# Nanobody design against GrpE

The target is the GrpE protein from Eubacteriales, possibly a single domain of it.

Target sequence: MDIIGKWKVKQLNIPTLDGVIQCTPDNMPEGEIFEEFAPMANAIFEFTPEGSLDMLLSFSAEQLEDAAKHGERVRDGYFVAESKPWKEVDGKFYYLEDIEGEIMGGEIDPYFEIKVQPDGSLMYCMDMLLLERV

Starting nanobody, numbered sequentially along the chain: QVQLVESGGGLVQAGGSLRLSCAASGRTSSINLMGWFRQAPGKEREFVAVVYWKLNIKDYAHSVKGRFTISRDNAKNTVYLQMNSLKPEDTAVYYCAVVRLVGDGNVENYWGQGTQVTVSS

The two are predicted to dock like this:
């Protein structure tokens, strides 16, 4: 499995106490909370050969120029909203999460598995994002 | 195996404030959201507030929006519910809950024991 390259969100799995709301970037439920998920739903996730997993947002040329002027990271026509290390260990893929915000106590392995699905899609972000190749 | 311990409940006069705490322990690495729910005598349990931990996305019940704030303390592995402008209608047992995705469109829920909040008029 070669994970390198660009991936887009095919489906979101949004957990609630009563189950999972499954939706797509093009058919998200109405509501203020779903507006908070929209940037991630419309992002491109790129696994680089250098070992970074980059969250890429599409901005206009003017927005990208402004972002660069304010010291934000821009590459290949995208705004880089987030960048995390990734690695392969024994045929499985992992990303490093900043667990400073983790409330659960105890020792925590900061690497989270990216689960390759039978059809070659990826389950990312603690199973909330199903990714497919661009 | 997630254990949740609530604290911070008590008796308070209307208009007052309380801060609830919830500490989580055990197998916590894959929790998707954490939140607060409440149950008054003779009523069904109702949603109060949640935070999607990884994303820091927050949601509130309409009845508490603007008065309650959910937050987290990364150093203490603790989530808080700051309750301001309390009303007698807020009287309930408040439960901390966590939700984890487990595949096949399903979740696992873990609940604390609850902490009593009583708001006197």
């Amino acid at each position: 499995m070669d994970i390198i390259g660009k991936w887009k969100v095919k489906q979101l799995n949004i957990p609630t106490l009563d189950g999972v709301i499954q939706c797509t970037p093009d058919n998200m439920p109405e509501g203020e909370i779903f507006e908070e998920f929209a940037p991630m739903a419309n992002a491109i996730f790129e696994f680089t050969p250098e070992g970074s997993l980059d969250m890429l947002l599409s901005f206009s040329a003017e927005q990208l120029e402004d972002a660069a002027k304010h010291g934000e990271r821009v590459r290949d026509g995208y705004f880089v909203a987030e960048s995390k290390p990734w690695k392969e260990v024994d045929g499985k893929f992992y990303y490093l999460e900043d667990i400073e915000g983790e409330i659960m106590g105890g020792e925590i392995d900061p690497y989270f598995e990216i689960k390759v699905q039978p059809d070659g899609s990826l389950m990312y972000c603690m199973d909330m994002l199903l990714l497919e190749r661009v | 195996q997630v254990q949740l311990v609530e604290s911070g409940g008590g008796l308070v006069q209307a208009g007052g404030s309380l801060r609830l705490s919830c500490a989580a322990s055990g197998r916590t690495s894959s929790i998707n959201l954490m939140g607060w729910f409440r149950q008054a005598p003779g009523k069904e349990r109702e949603f109060v507030a949640v935070v999607y931990w990884k994303l820091n996305i927050k949601d509130y019940a309409h009845s508490v929006k603007g008065r309650f704030t959910i937050s987290r303390d990364n150093a203490k592995n603790t989530v808080y519910l700051q309750m301001n402008s309390l009303k007698p209608e807020d009287t309930a047992v408040y439960y901390c809950a966590v939700v984890r995705l487990v595949g096949d469109g399903n979740v696992e829920n873990y609940w604390g024991q609850g902490t009593q909040v009583t708001v006197s008029s």

All structures and outcomes here come from computational prediction, and binding has not been measured.

## The CDR2 and CDR1 loops

Trial 1 changes the binder's Tyr52 to Ser in CDR2 and Asn106 to Thr in CDR3, a pair predicted to be severely damaging. In the starting design, our first baseline, Tyr52 rests against the target's Ile14, Pro15, Ile33 and Phe37 and hydrogen-bonds to the Pro15 backbone. Asn106 only grazes the target's Val20. The edited binder has no reliable placement. Losing the ring is the likelier cause, although this trial cannot separate the edits.

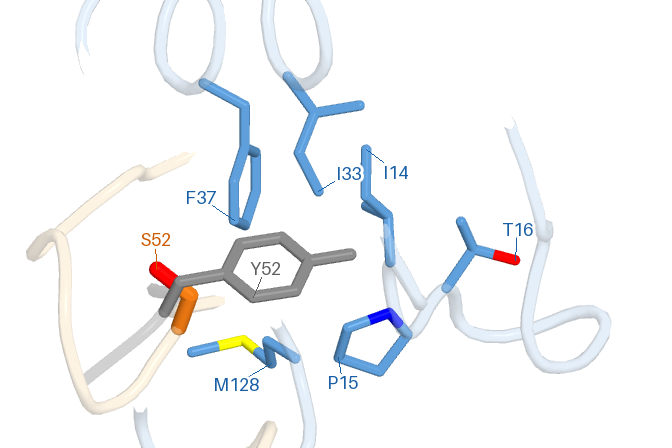
Tyr52 to Ser, with the old side chain gray, the new one orange, and target residues including Ile14, Pro15, Ile33 and Phe37 blue. Throughout, dashed lines are the polar contacts of just the one model drawn; only those that persist from model to model count as bonds in the text.

Trial 2 changes Thr28 to Asn in CDR1 and is predicted to be advantageous. Threonine brushes the target's Met104, whereas asparagine makes no lasting contact. Elsewhere, the binder's Val107 gains packing against the target's Pro15, so the benefit may be indirect. Asn28 joins the baseline.

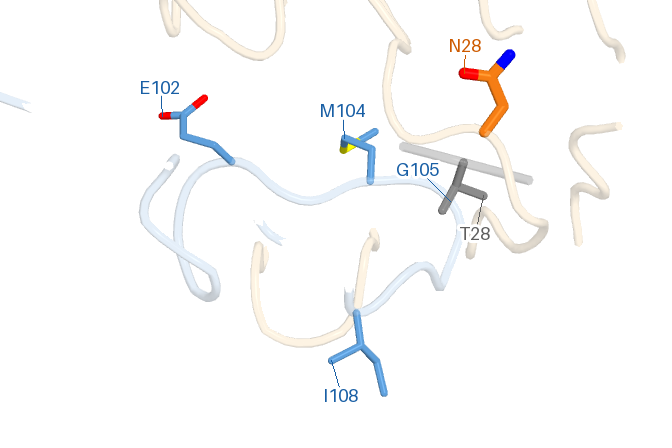
Thr28 to Asn, with the target's Glu102, Met104, Gly105 and Ile108.

In trial 3, Leu33 to Phe in CDR1 is predicted to be damaging. Leucine only skims the target's Pro15, while the larger ring lies against Pro15, Thr16 and Leu17. The binder's Asp59 also comes close to the target's Glu32, bringing two negative charges together. That repulsion may contribute, but the cause is uncertain. More contact does not by itself make a better design, and Leu33 stays.

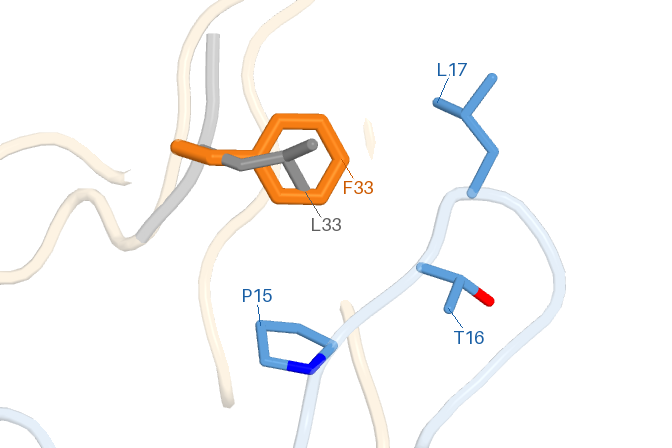
Leu33 to Phe, with the target's Pro15, Thr16 and Leu17.

## Around the target's Pro15 to Leu17 and nearby helices

Trial 4 combines Asn32 to Ile in CDR1 with Val99 to His in CDR3. The prediction is severe damage. Asn32 normally touches the target's Pro15 and hydrogen-bonds to its Met126 backbone, and Val99 fits against its Thr16 and Leu17. With the edits, no convincing complex forms. Isoleucine cannot make a side-chain hydrogen bond, and histidine is bulkier and more polar than valine, so either could be responsible. Neither is kept.

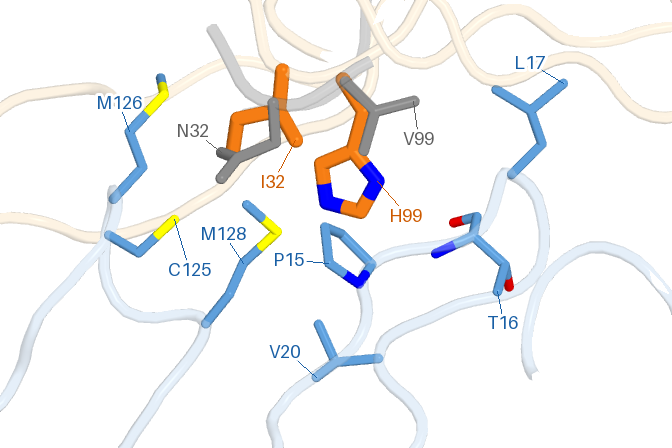
Asn32 to Ile and Val99 to His, with target residues including Pro15, Thr16, Leu17 and Met126.

Ile57 to Tyr in CDR2 and Val99 to Pro make up trial 5, which is also predicted to be highly damaging. Ile57 sits against the target's helical residues Ile33, Glu36 and Phe37, and the variant again lacks a dependable binding position. Tyrosine may crowd that surface, or proline may distort the CDR3 backbone beside the target's Thr16 and Leu17. The baseline stands.

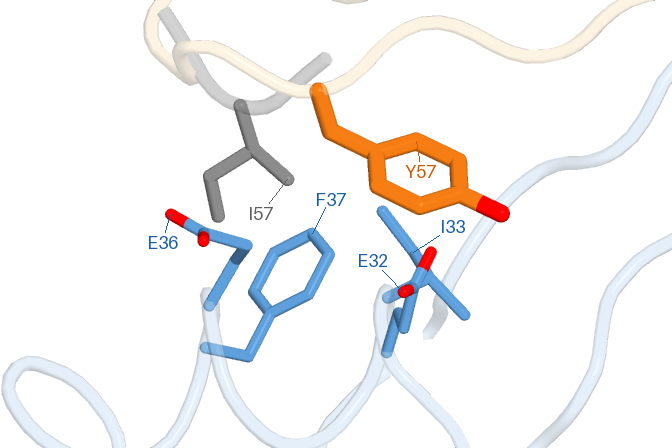
Ile57 to Tyr, with the target's Glu32, Ile33, Glu36 and Phe37.

Trial 6 pairs Ala97 to Val with Val99 to Tyr, both in CDR3, and is predicted to be strongly damaging. Neither residue at position 97 holds a contact with the target. Tyr99 keeps the target's Leu17 but loses Thr16. CDR2 contacts also rearrange: the binder's Lys54 trades the target's Glu97 and Met126 for Met128, which the binder's Leu55 releases. The ring may fit poorly, though Val97 could also disturb the nanobody internally. Both edits are dropped.

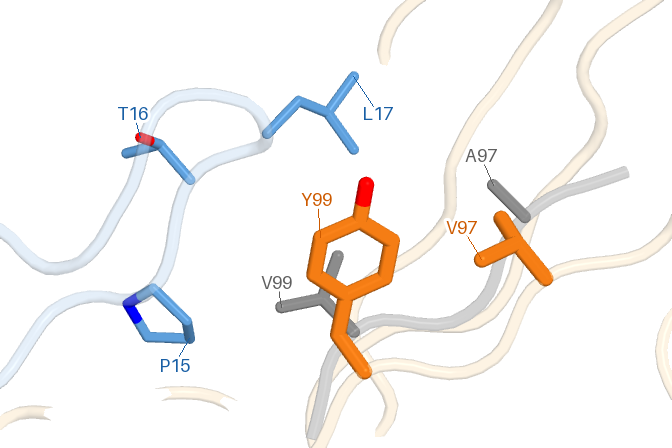
Val99 to Tyr and Ala97 to Val, with the target's Pro15, Thr16 and Leu17.

Trial 7 makes Tyr52 to Ser alone, and it is predicted to be severely damaging. Once more the binder cannot be placed with confidence, so this edit could account for trial 1 by itself. Tyrosine bridges the target's Ile14 and Pro15 to its helical Ile33 and Phe37 while supplying a backbone hydrogen bond. Serine retains a hydroxyl but presumably lacks the reach and nonpolar surface for this role. Tyr52 stays.

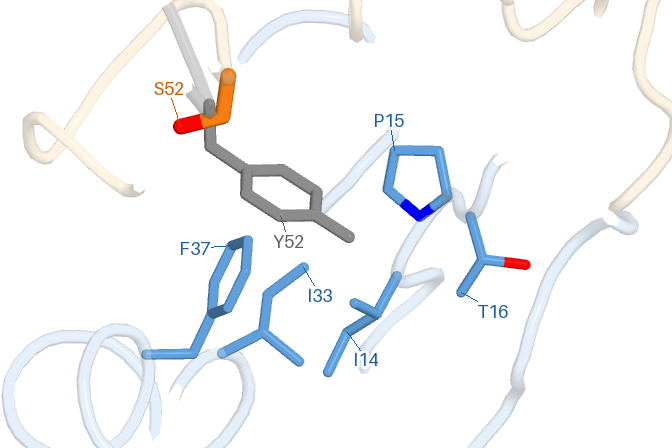
Tyr52 to Ser, with the target's Ile14, Pro15, Thr16, Ile33 and Phe37.

For trial 8, Asn32 to Glu with Asn109 to Phe in CDR3, the predicted effect is very damaging. Both asparagines hydrogen-bond to the target's backbone, Asn32 at Met126 and Asn109 at Leu17, against which it also packs. No trustworthy arrangement remains after the edits. An amide can both donate and accept hydrogen bonds, whereas charged glutamate only accepts and phenylalanine does neither. Either loss could matter, and both asparagines are retained.

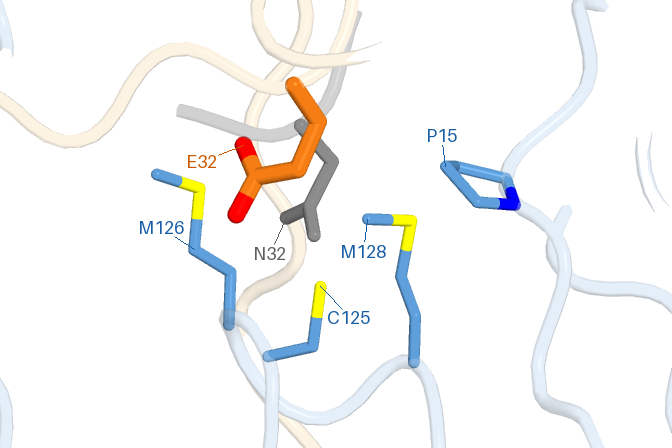
Asn32 to Glu, with the target's Pro15, Cys125, Met126 and Met128.

## CDR1 and CDR2 near the target's Glu107 and Met40

Trial 9, Arg27 to Ser in CDR1, is predicted to be tolerated, with essentially no change. Arginine makes only glancing contact with the target's Glu107, and serine has no persistent partner. The opposite charges apparently contribute little at this distance. The baseline keeps Arg27.

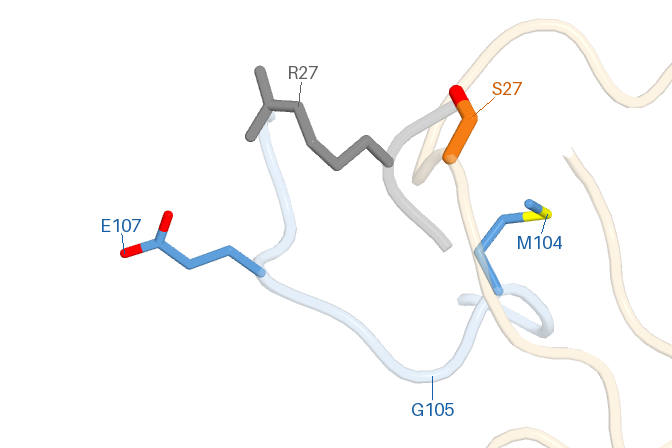
Arg27 to Ser, with the target's Met104, Gly105 and Glu107.

In trial 10, Leu55 to Val in CDR2 is likewise predicted to be tolerated. Leucine lies against the target's Phe37, Met40 and Met128, and the shorter valine reaches only the methionines. The Phe37 contact from this position seems dispensable, but removing it brings no gain, so the baseline is unchanged.

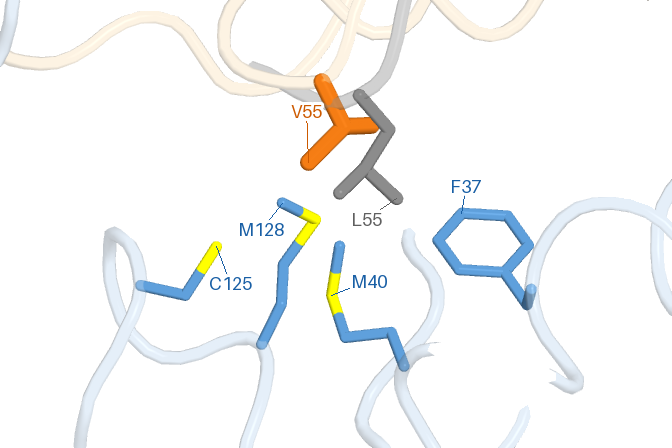
Leu55 to Val, with the target's Phe37, Met40, Cys125 and Met128.

Trial 11 introduces Leu55 to Glu with Gly105 to Ser in CDR3, and the combination is predicted to be advantageous. Glu55 gives up leucine's hydrophobic contacts, while Ser105, like glycine, only brushes the target's Val20 and Gln22. The binder shifts on the target. Its Trp53 takes over the target's Met126 from Lys54, which also leaves Glu97, and its Asp104 gains a backbone hydrogen bond to the target's Gln22. These gains may outweigh the losses and a new approach of the binder's Asp59 to the like-charged target Glu32. Neither edit can be credited alone, and both enter the baseline.

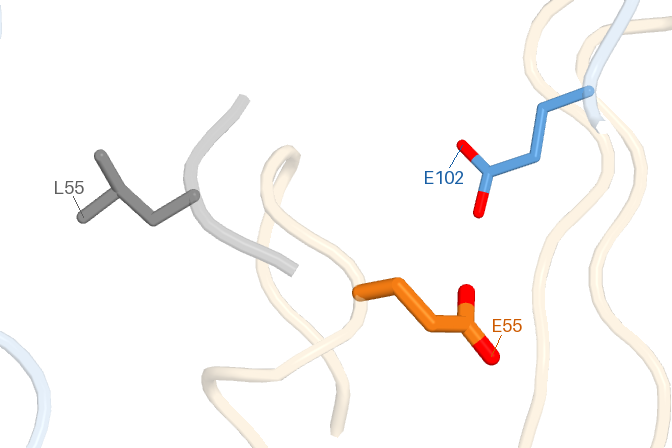
Leu55 to Glu, with the old binder laid onto the new pose and the target's Glu102 drawn.

## The CDR3 loop

Trial 12 makes Leu101 to Phe and Ser105 to Gly, which together are predicted to be severely damaging. Leu101 nestles among the target's Pro15, Val20, Asp127 and Met128, and the variant has no credible docked position. Earlier baselines docked with Gly105, which points toward the rigid ring crowding this site. Glycine could, however, behave differently alongside Glu55. Both edits are discarded.

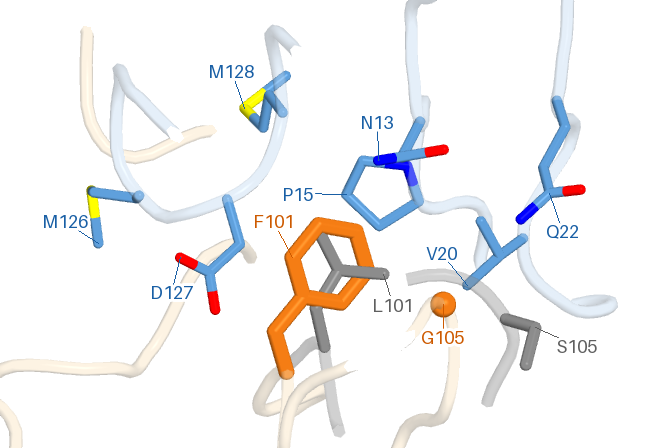
Leu101 to Phe and Ser105 to Gly, with target residues including Pro15, Val20, Gln22, Asp127 and Met128.

Asp104 to Ser, in trial 13, is predicted to be tolerated and about neutral. Both residues make the backbone hydrogen bond to the target's Gln22, which suggests that main-chain placement matters more here than charge. Asp104 remains.

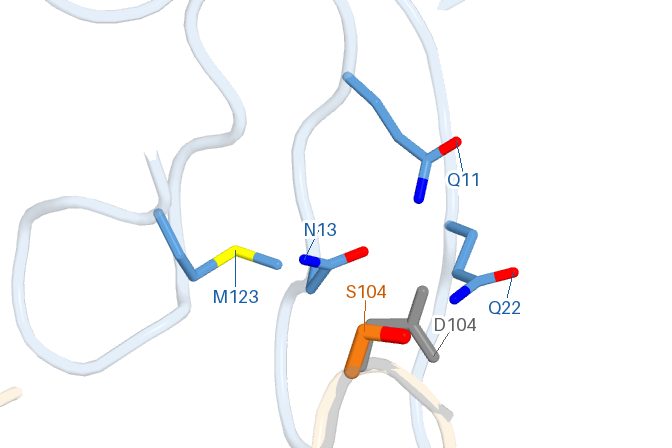
Asp104 to Ser, with the target's Gln11, Asn13, Gln22 and Met123.

Trial 14 tests Val99 to Phe alone, and it is predicted to be damaging. Like tyrosine in trial 6, phenylalanine holds the target's Leu17 and loses Thr16. Some contacts appear elsewhere, but the binder's Tyr52 leaves the target's Ile14, and its Lys65 loses a salt bridge to the target's Glu32. A ring here probably nudges the whole interface. Compact valine, which also fares better than the histidine and proline combinations, stays.

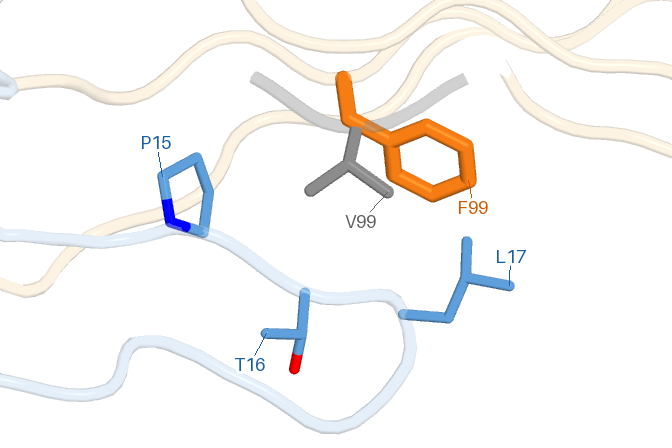
Val99 to Phe, with the target's Pro15, Thr16 and Leu17.

With trial 15, Gly103 to Lys, the prediction is again damaging. Glycine lies just within reach of the target's Asp127, but lysine forms no salt bridge or other stable contact. The target's Gln22 loses its backbone hydrogen bond with the binder's Asp104 and bonds to Ser105 instead. The loop may need glycine's flexibility, and Gly103 is kept.

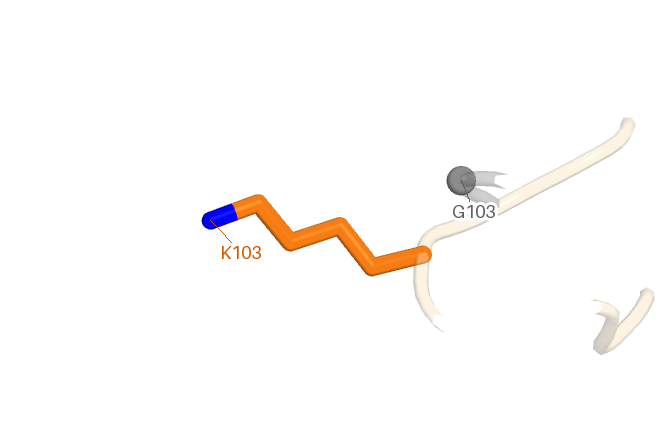
Gly103 to Lys, with no target residue near enough to be drawn.

Trial 16 changes Ser105 to Ile and is predicted to be damaging. Both side chains merely graze the target's Val20 and Gln22. Despite some gains elsewhere, the binder's Val99 loses the target's Thr16, and its Val107 loses Pro15 and Gly19. The branched side chain plausibly reshapes CDR3 without adding useful packing of its own. Ser105 stays.

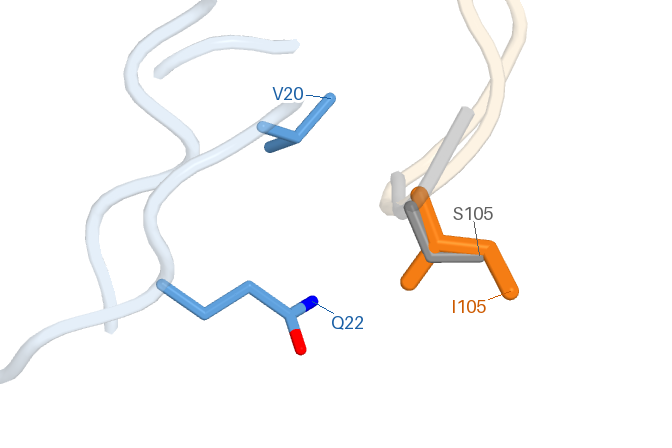
Ser105 to Ile, with the target's Val20 and Gln22.

## CDR1 beside the target's Met126

In trial 17, Ile31 to Trp in CDR1 is predicted to be advantageous. Tryptophan, like isoleucine, has only slight contact with the target's Met126. The gains lie elsewhere, as the binder's Leu33 meets the target's Thr16 and its Trp53 meets the target's Ile99. The large ring may help position neighbouring residues, though the contacts do not show how. Trp31 joins the baseline.

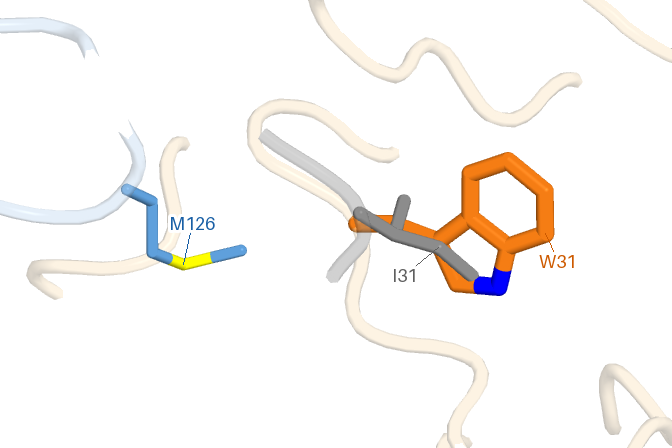
Ile31 to Trp, with the target's Met126.

## The whole interface

The best design carries Thr28 to Asn, Ile31 to Trp, Leu55 to Glu and Gly105 to Ser. It is predicted to be far better than the start, with a confidently modelled interface.

Final sequence: QVQLVESGGGLVQAGGSLRLSCAASGRNSSWNLMGWFRQAPGKEREFVAVVYWKENIKDYAHSVKGRFTISRDNAKNTVYLQMNSLKPEDTAVYYCAVVRLVGDSNVENYWGQGTQVTVSS

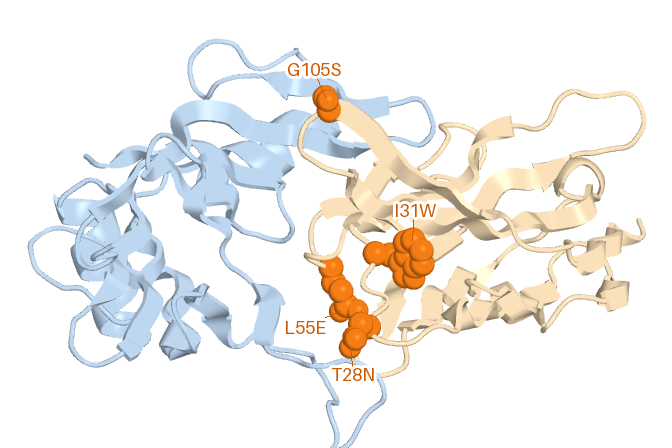
The whole final complex, with the target pale blue, the binder pale orange and side chains that differ from the start as orange spheres.

The predictions favor a binder that closely covers the target's Ile14 to Leu17. The clearest preferences are for tyrosine at binder position 52, bridging to the target's helical Ile33 and Phe37, and compact valine at 99. Paired edits also support keeping aliphatic Ile57 and Leu101, and the backbone-bonding amides Asn32 and Asn109.

Around this core, the binder's framework Phe37 and Trp111 cover the target's Leu17, and its Trp53 lies against the target's Glu97, Ile99, Phe112 and Met126. The binder's Lys54 and Lys65 form salt bridges with the target's Glu82 and Glu32, respectively.

Binder positions 27, 55 and 104 accept some variation. The predictions disfavor serine at 52, phenylalanine at 33 or 99, lysine at 103 and isoleucine at 105. They favor keeping the central side chains and adjusting peripheral ones, such as 28 and 31, where an edit appears to help through contacts made by other residues.